# Reshaping a nanobody interface on a Gimesia protein

The starting design was a nanobody (VHH) that sat across several strands and loops of its target, a carboxypeptidase regulatory-like domain-containing protein from Gimesia. All structures and outcomes here were computed by a predictive model, and none was tested experimentally.

Target sequence: MKIISFEKKIVCCLLVLAGLTGCSGGQSLPDLTSVTGSVILDGSPLPSANVLFQPQQGKTAFAMTDENGKFELMYNQDSTGATPGSYTVKISKEKNPEEPGNELLPAKYNEKSTLSADVKADQENDFQFDLTSK

Starting nanobody: QVQLVESGGGLVQAGGSLRLSCAASGFTISTKETWWYRQAPGKEREWVAAIYNEYDFAWYADSVKGRFTISRDNAKNTVYLQMNSLKPEDTAVYYCNVRNFGFTSSSENYWGQGTQVTVSA

Folding the sequences together gives this model.
């Protein structure tokens, strides 16, 4: 049974009446910290880009940039942020809406990424990625 | 041979529901991204919903949030788009696209043929 970090009454199997629902309930979240940032391509904000923060071990955090090229990482569907640690960052965007799936960005930002970020506990984590099309 | 086949389109009245399927053969979707796009007559193709299959993590365009749900069944090698509370403006050909997680490669980027969805007033 994993440690649950959110404040709810945990009723394990010995309290059988509620134990099944408690035992089958949600998984506790790790300690998450807020992570935001922006993506710039050739000096301009890059909207609708996929941003991945991929740890060596554990769960990848995800974002999509808004119309101003800004993003906030999601840990899962309900929670923002990421765990502290070192991440490989991958950024991708389709080249052409009529031919989606063709990559706009050089491989050094995604398939062969050289981007990284260090997410730190107890501070704001805001990363700007200044990309070039070449 | 690699193939994606969409199905489940049709004619429905406004307020109704449809469930689209995107079935893959010749490759496995479990580590891929699956995207649904749509294209209405005279308009550019637009993104609707996406799922990172391995993580069961979904994104939605603002125009469909709360009405559409994307899901996957890795055992059936299939992704679904449940469309509820349909509106006439949802009328379009719907396409699925499967690509590598975290980047796009021309060699592993697959498209279906599309399925028509028509929502009458």
């Amino acid at each position: 049974m994993k440690i649950i970090s959110f404040e709810k009454k945990i009723v394990c199997c010995l309290l059988v009446l509620a134990g099944l629902t408690g035992c089958s309930g949600g998984q506790s979240l790790p300690d998450l910290t807020s992570v935001t940032g922006s993506v710039i391509l050739d000096g301009s904000p890059l909207p609708s880009a996929n941003v991945l923060f991929q740890p060596q071990q554990g769960k990848t955090a995800f974002a999509m940039t808004d119309e101003n090229g800004k993003f906030e990482l999601m840990y899962n569907q309900d929670s923002t942020g990421a765990t502290p640690g070192s991440y490989t960052v991958k950024i991708s965007k389709e080249k052409n809406p009529e031919e989606p799936g063709n990559e706009l960005l050089p491989a050094k930002y995604n398939e062969k990424s050289t981007l990284s970020a260090d997410v730190k506990a107890d501070q704001e984590n805001d990363f700007q990625f200044d990309l070039t099309s070449k | 041979q690699v193939q994606l086949v969409e199905s489940g389109g049709g004619l429905v009245q406004a307020g109704g529901s449809l469930r689209l399927s995107c079935a893959a053969s010749g490759f496995t979707i479990s580590t891929k991204e699956t995207w649904w796009y749509r294209q209405a007559p005279g308009k550019e193709r637009e993104w609707v919903a996406a799922i990172y299959n391995e993580y069961d993590f979904a994104w939605y365009a603002d125009s469909v949030k709360g009405r559409f749900t994307i899901s996957r069944d890795n055992a059936k090698n299939t992704v679904y788009l449940q469309m509820n509370s349909l509106k006439p403006e949802d009328t379009a050909v719907y396409y699925c696209n499967v690509r590598n997680f975290g980047f796009t490669s021309s060699s592993e980027n697959y498209w279906g043929q599309g399925t028509q969805v028509t929502v009458s007033a």

Numbering is sequential along each chain rather than by an antibody scheme. The binder's CDR2 aromatics Tyr52, Tyr55, Phe57 and Trp59, along with Phe101 of CDR3, gathered around target Phe62. Binder Arg99 formed a salt bridge with target Glu94, while framework Tyr37 and Trp111 rested against target Pro100.

Each step altered the template, meaning the best design so far, and was compared with it.

## The CDR3 loop and its neighbors

Step 1, G102V, gave a far poorer predicted binder. Gly102 had only grazed target Leu52, Lys90, Ser92 and Asn110, and with valine the model could not place the binder confidently. In this template, the loop may have needed glycine's flexibility or small size.

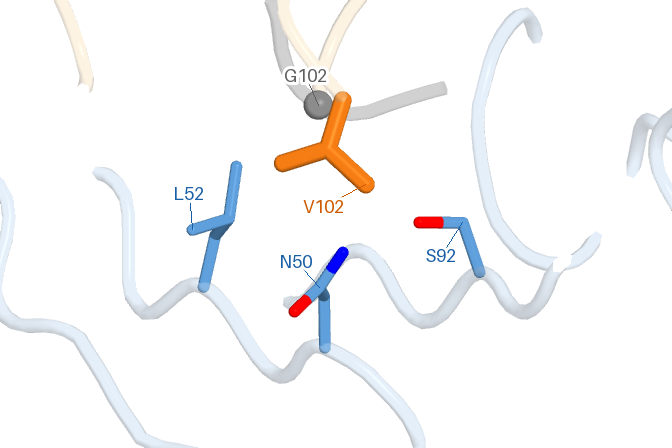
G102V overlaid on the template pose near target Asn50, Leu52 and Ser92, with the old side chain gray, the new one orange and target residues blue. These views use one predicted model apiece and draw its polar contacts as dashes; the description keeps to bonds found in a majority of the models.

Step 2 combined E33W, F103R and N109Q, and ranked lower. Binder Trp33 gained only glancing contacts, and Gln109 kept asparagine's hydrogen bond to the target Pro100 backbone. Phe103 had packed against target Asn110 and Glu111, whereas arginine reached target Glu103 and the Leu105 backbone. The pose shifted and binder Phe101 left target Phe62, a loss that could not be assigned to any single change.

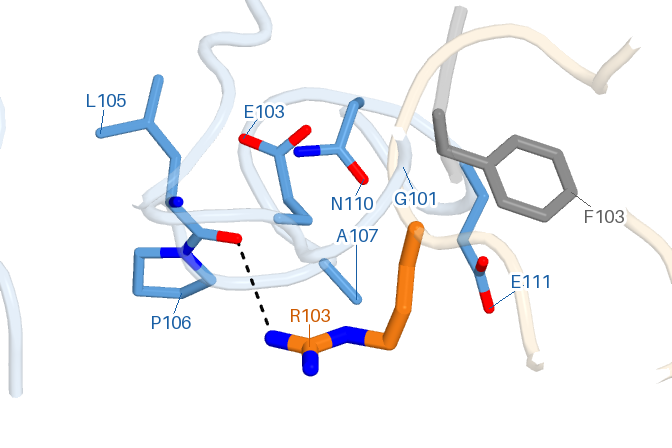
F103R in the new pose, near target Glu103, Leu105, Asn110 and Glu111.

In step 3, G102A was computed to be unfavorable. Glycine's light contacts again gave way to an uncertain pose, suggesting that this version of the loop tolerated even a methyl group poorly.

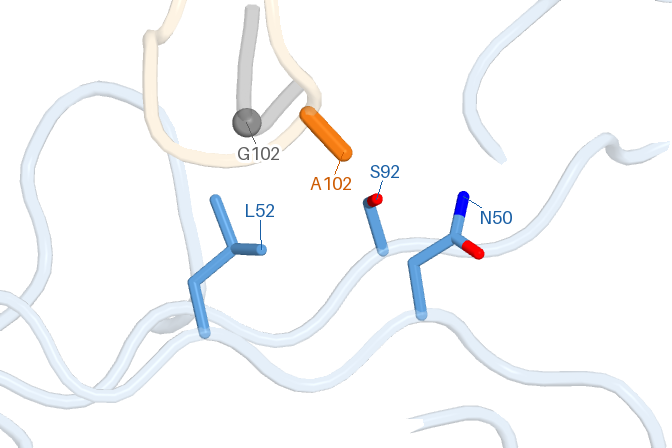
G102A overlaid on the template pose beside target Asn50, Leu52 and Ser92.

Step 4 made Y55L, F57L and G102R together and was predicted to weaken binding. Binder Tyr55 had hydrogen-bonded to target Thr60 and packed against Phe62, while binder Phe57 had covered target Phe62, Met74 and Asn76. No reliable pose remained. Leucines offer less flat surface than rings, but the replacement of Gly102 could also have been responsible.

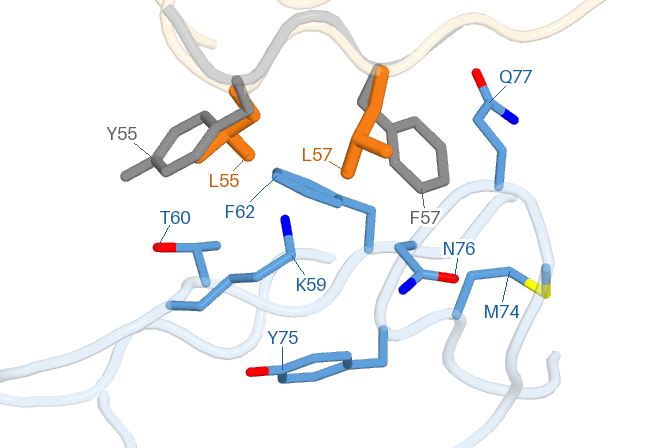
Y55L and F57L overlaid on the template pose near target Thr60, Phe62, Met74 and Asn76.

The predicted effect of S105A, step 5, was negative. Serine had just brushed target Gly101, and alanine made no lasting contact. Binder Phe101 moved from target Phe62 toward Asn50 and Lys90, hinting at an indirect effect on loop shape.

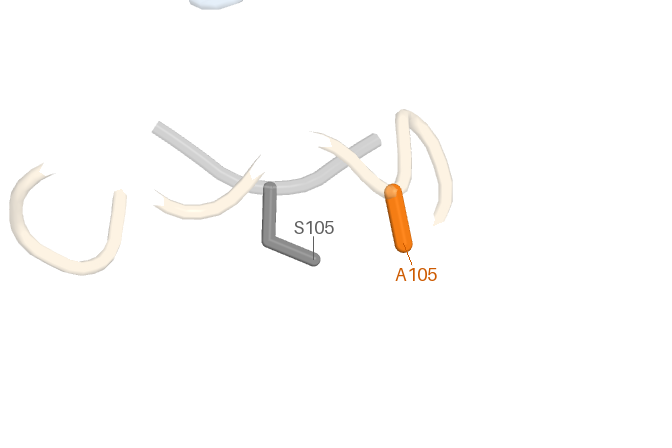
S105A, with no target residue close enough to be drawn.

## The central patch and the Glu94 loop

Step 6, A58S, produced a poorer predicted binder. The backbone of Ala58 had hydrogen-bonded to target Gln77, which serine scarcely reached. Binder Trp59 also lost target Ala63, and binder Phe101 lost target Phe62, so the small polar addition seemed to disturb nearby packing.

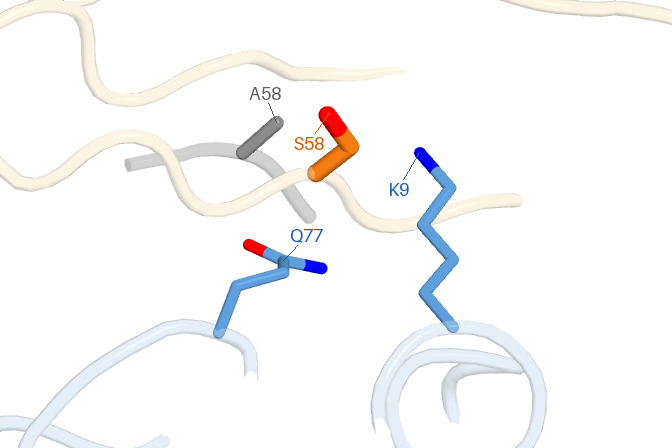
A58S with target Gln77 and Lys9.

R99Y, in step 7, was computed to be strongly unfavorable. Arginine's salt bridge with target Glu94 was removed, and the pose became uncertain. Tyrosine cannot supply a positive charge, so that pairing was probably an anchor.

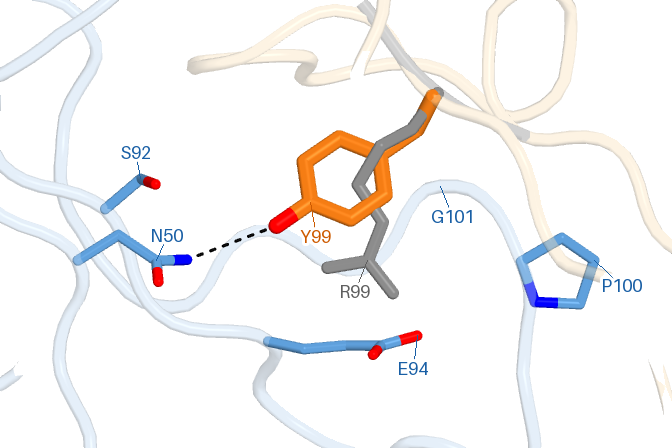
R99Y among target Ser92, Glu94, Pro100 and Gly101.

Step 8 paired D56N with A58T and ranked lower. Binder Asp56 had lain at the edge of target Gln77, beside the Ala58 hydrogen bond, and the variant had no dependable placement. Threonine may have shared serine's drawback, although the lost charge was not tested separately.

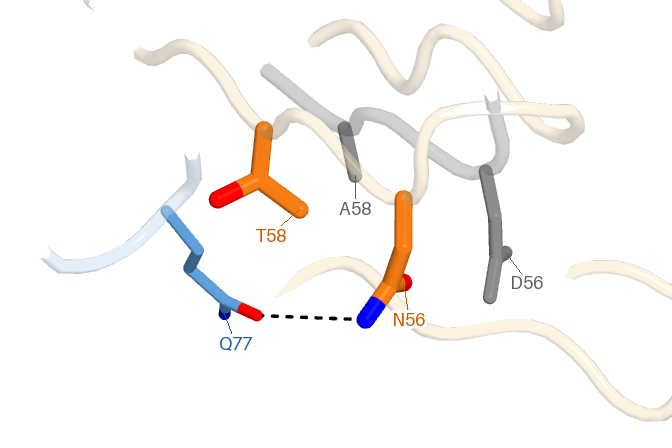
D56N and A58T near target Gln77.

In step 9, Y52I was predicted to strengthen binding. Tyrosine had packed against target Leu52 and Phe62, while isoleucine touched only Phe62. The binder settled into a different pose: its Tyr37 traded a hydrogen bond to target Glu94 for one to the Pro97 backbone, and its Trp35 and Trp47 packed against that proline. The smaller hydrophobic side chain plausibly allowed this reseating. The variant became the template.

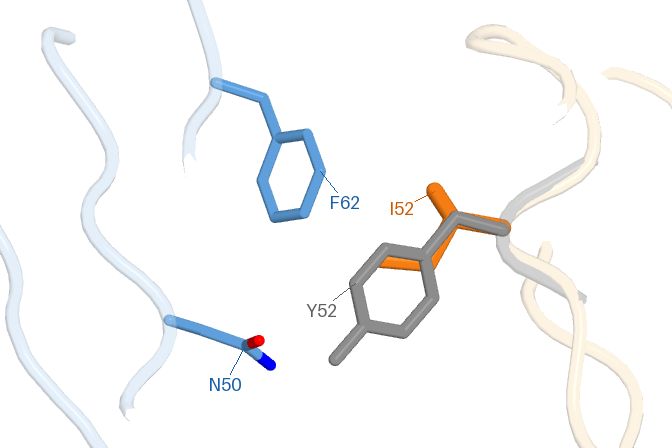
Y52I in the new pose beside target Asn50 and Phe62.

Step 10, E33Q with Y55F, yielded a better predicted binder, and both changes were kept. Binder position 33 had no steady contact before or after. Phe55 gave up tyrosine's hydrogen bond to the target Thr60 backbone, but packed against target Ala61 as well as Phe62, Met74 and Asn76. Either the altered packing or the removal of a negative charge near an acid-rich target surface might have helped.

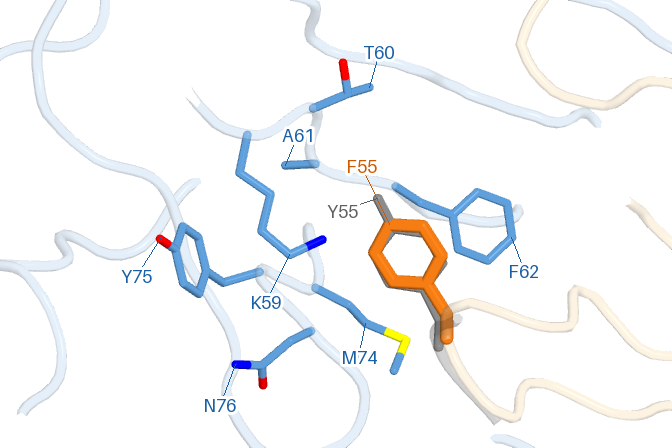
Y55F among target Thr60, Ala61, Phe62, Met74 and Asn76.

Step 11 introduced F57V and T104K, and ranked far lower. Binder Phe57 had spanned target Phe62, Met64 and Met74, but valine reached only Phe62. Lys104 formed a salt bridge with target Glu111 where threonine had made no steady contact. The new charge pair apparently could not offset the lost hydrophobic coverage, though neither change was isolated.

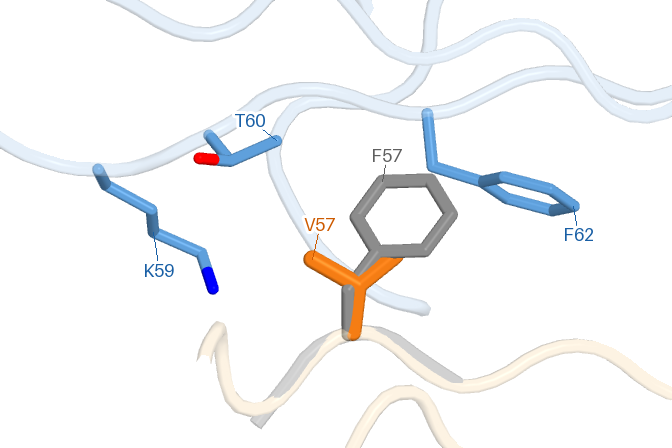
F57V in the variant's pose near target Lys59, Thr60 and Phe62.

## The charged rim and the aromatic contacts

The predicted effect of step 12, W59Y with F103Q and T104S, was strongly negative. Binder Tyr59 kept tryptophan's contact with target Met64 and added Phe62. However, Phe103 had packed against target Ser92, Asn110 and Glu111, whereas Gln103 and Ser104 merely skimmed the surface around target Glu103 and Glu111. The pose shifted, perhaps because CDR3 had lost its hold.

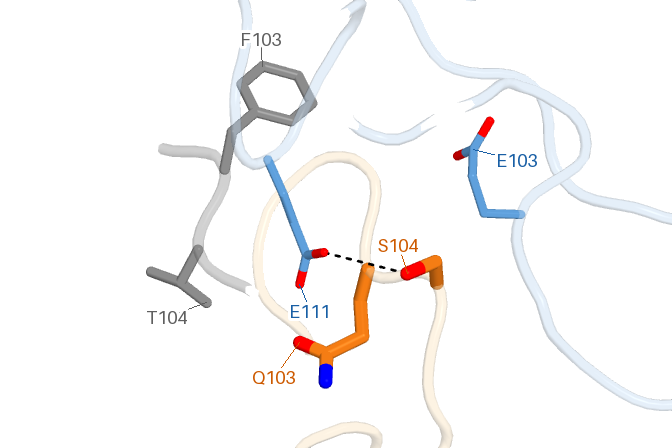
F103Q and T104S in the new pose near target Glu103 and Glu111.

Step 13 combined G102V, F103D and S105A, and was computed to be favorable. Valine packed against target Leu52 and Lys90, which glycine had only grazed. Asp103 replaced the phenylalanine ring with a salt bridge to target Lys90 and a hydrogen bond to the Glu111 backbone, while Ala105 stayed peripheral. Binder Phe101 and Thr104 gained hydrogen bonds to target Asn50 and Glu103, respectively. All three changes entered the template.

G102V and S105A had each ranked lower alone in the starting design. Their effects seemed to depend on context, whether from the neighboring aspartate or from the pose adopted since.

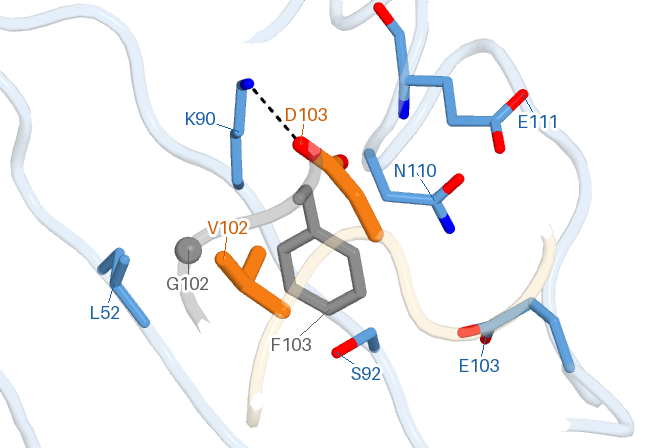
G102V and F103D with target Leu52, Lys90, Ser92 and Glu111.

S106K, step 14, left predicted binding about the same and was not kept. Serine's hydrogen bond to target Glu111 became a salt bridge with some packing. Such exchanges often gain little, since charged groups already interact well with water.

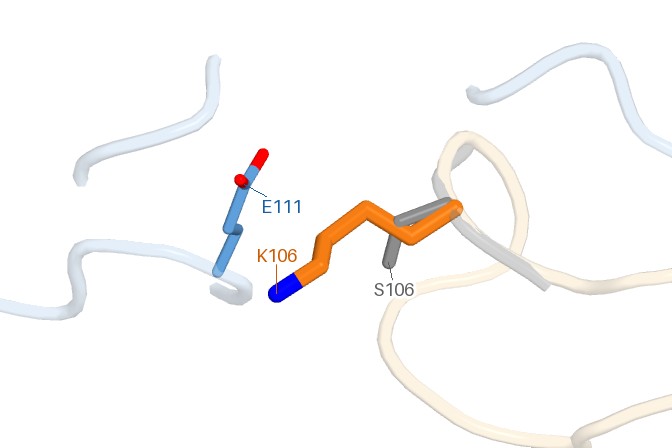
S106K beside target Glu111.

Step 15, F55Y, ranked level with the template, which stayed unchanged. Tyrosine regained the hydrogen bond to the target Thr60 backbone and lost the Ala61 contact. The ring appeared to matter more than its hydroxyl, which also cautioned against crediting step 10 to Y55F alone.

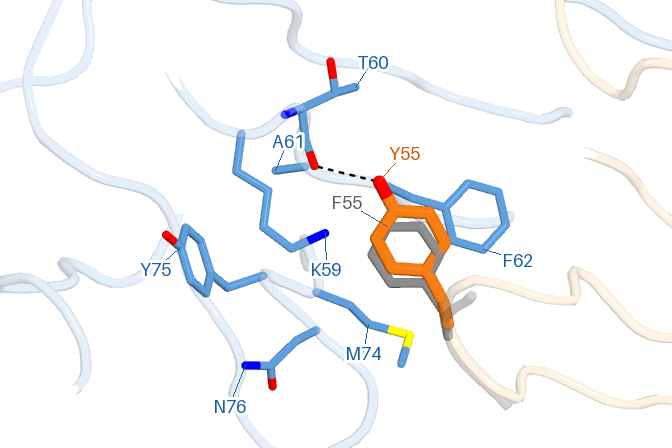
F55Y with target Thr60, Ala61, Phe62 and Met74.

Step 16 made I52V, W59L and T104Q, giving a much poorer predicted binder. Val52 and Leu59 still touched target Phe62 and Met64, respectively. Gln104, however, lost threonine's contacts with target Glu94 and Glu103, and binder Asp103 lost both its salt bridge and its hydrogen bond. Thr104 may have braced the loop, although the smaller CDR2 side chains could have contributed.

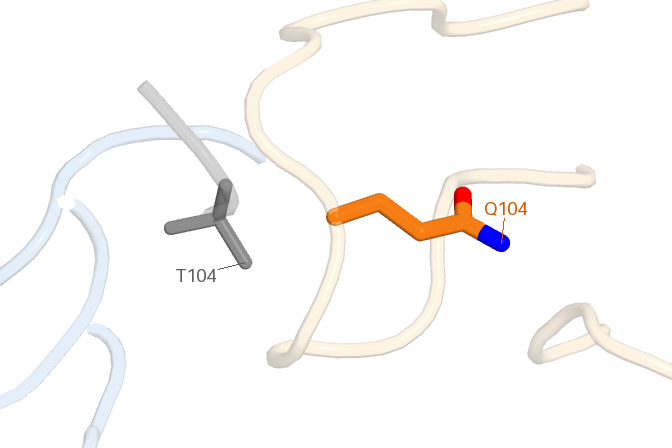
T104Q in the variant's pose, with no target residue close enough to be drawn.

In step 17, F55E with N109R was predicted to weaken binding greatly. Binder Phe55 had lain against target Phe62, Met74 and their neighbors, and Asn109 against target Pro100. With charges at both largely nonpolar contacts, the model found no convincing pose.

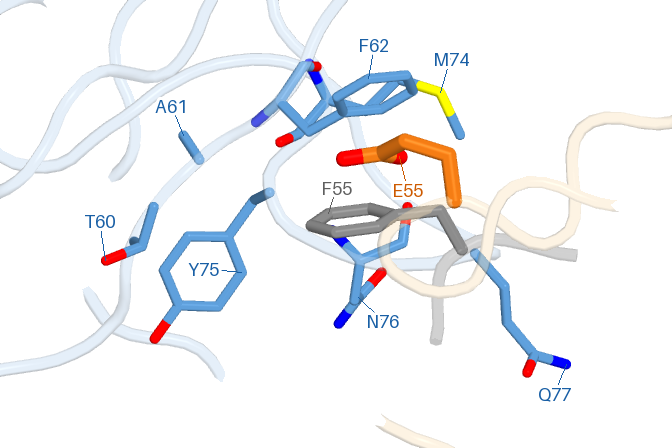
F55E overlaid on the template pose near target Ala61, Phe62, Met74 and Tyr75.

## The interface as a whole

The best design came from step 13 and carried E33Q, Y52I, Y55F, G102V, F103D and S105A. It ranked far higher than the start, with a confidently modelled interface.

Final nanobody: QVQLVESGGGLVQAGGSLRLSCAASGFTISTKQTWWYRQAPGKEREWVAAIINEFDFAWYADSVKGRFTISRDNAKNTVYLQMNSLKPEDTAVYYCNVRNFVDTASSENYWGQGTQVTVSA

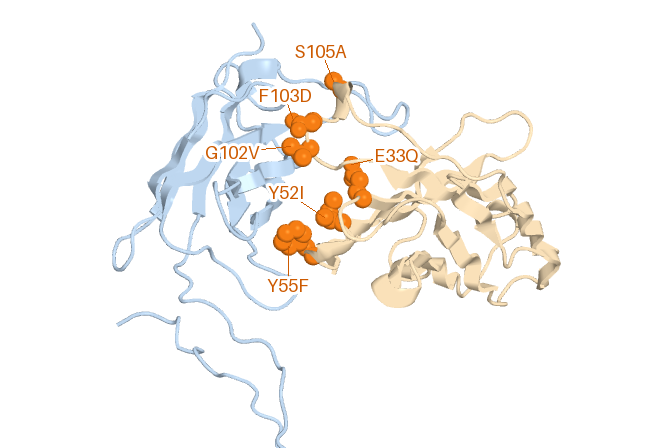
The final complex, with the target pale blue, the binder pale orange and side chains that differ from the start as orange spheres.

The predictions favored hydrophobic coverage of the target's Leu52, Phe62, Met64 and Met74 patch. In the binder, that meant isoleucine rather than tyrosine at 52, either phenylalanine or tyrosine at 55, and retained rings at 57, 59 and 101. Binder Trp35, Trp47 and Trp111 covered the target loop bearing Pro97 and Pro100.

Around that patch, the predictions favored binder Arg99 opposite target Glu94, and a CDR3 with Val102, Asp103 and Thr104 together, its aspartate facing target Lys90. They disfavored removing Arg99, placing serine or threonine at 58 in the starting pose, and combinations that shrank the CDR2 rings at 55, 57 or 59 or put charge on nonpolar contacts. Added salt bridges to target Glu111 brought no predicted gain, and Gly102 was replaced to advantage only alongside other changes.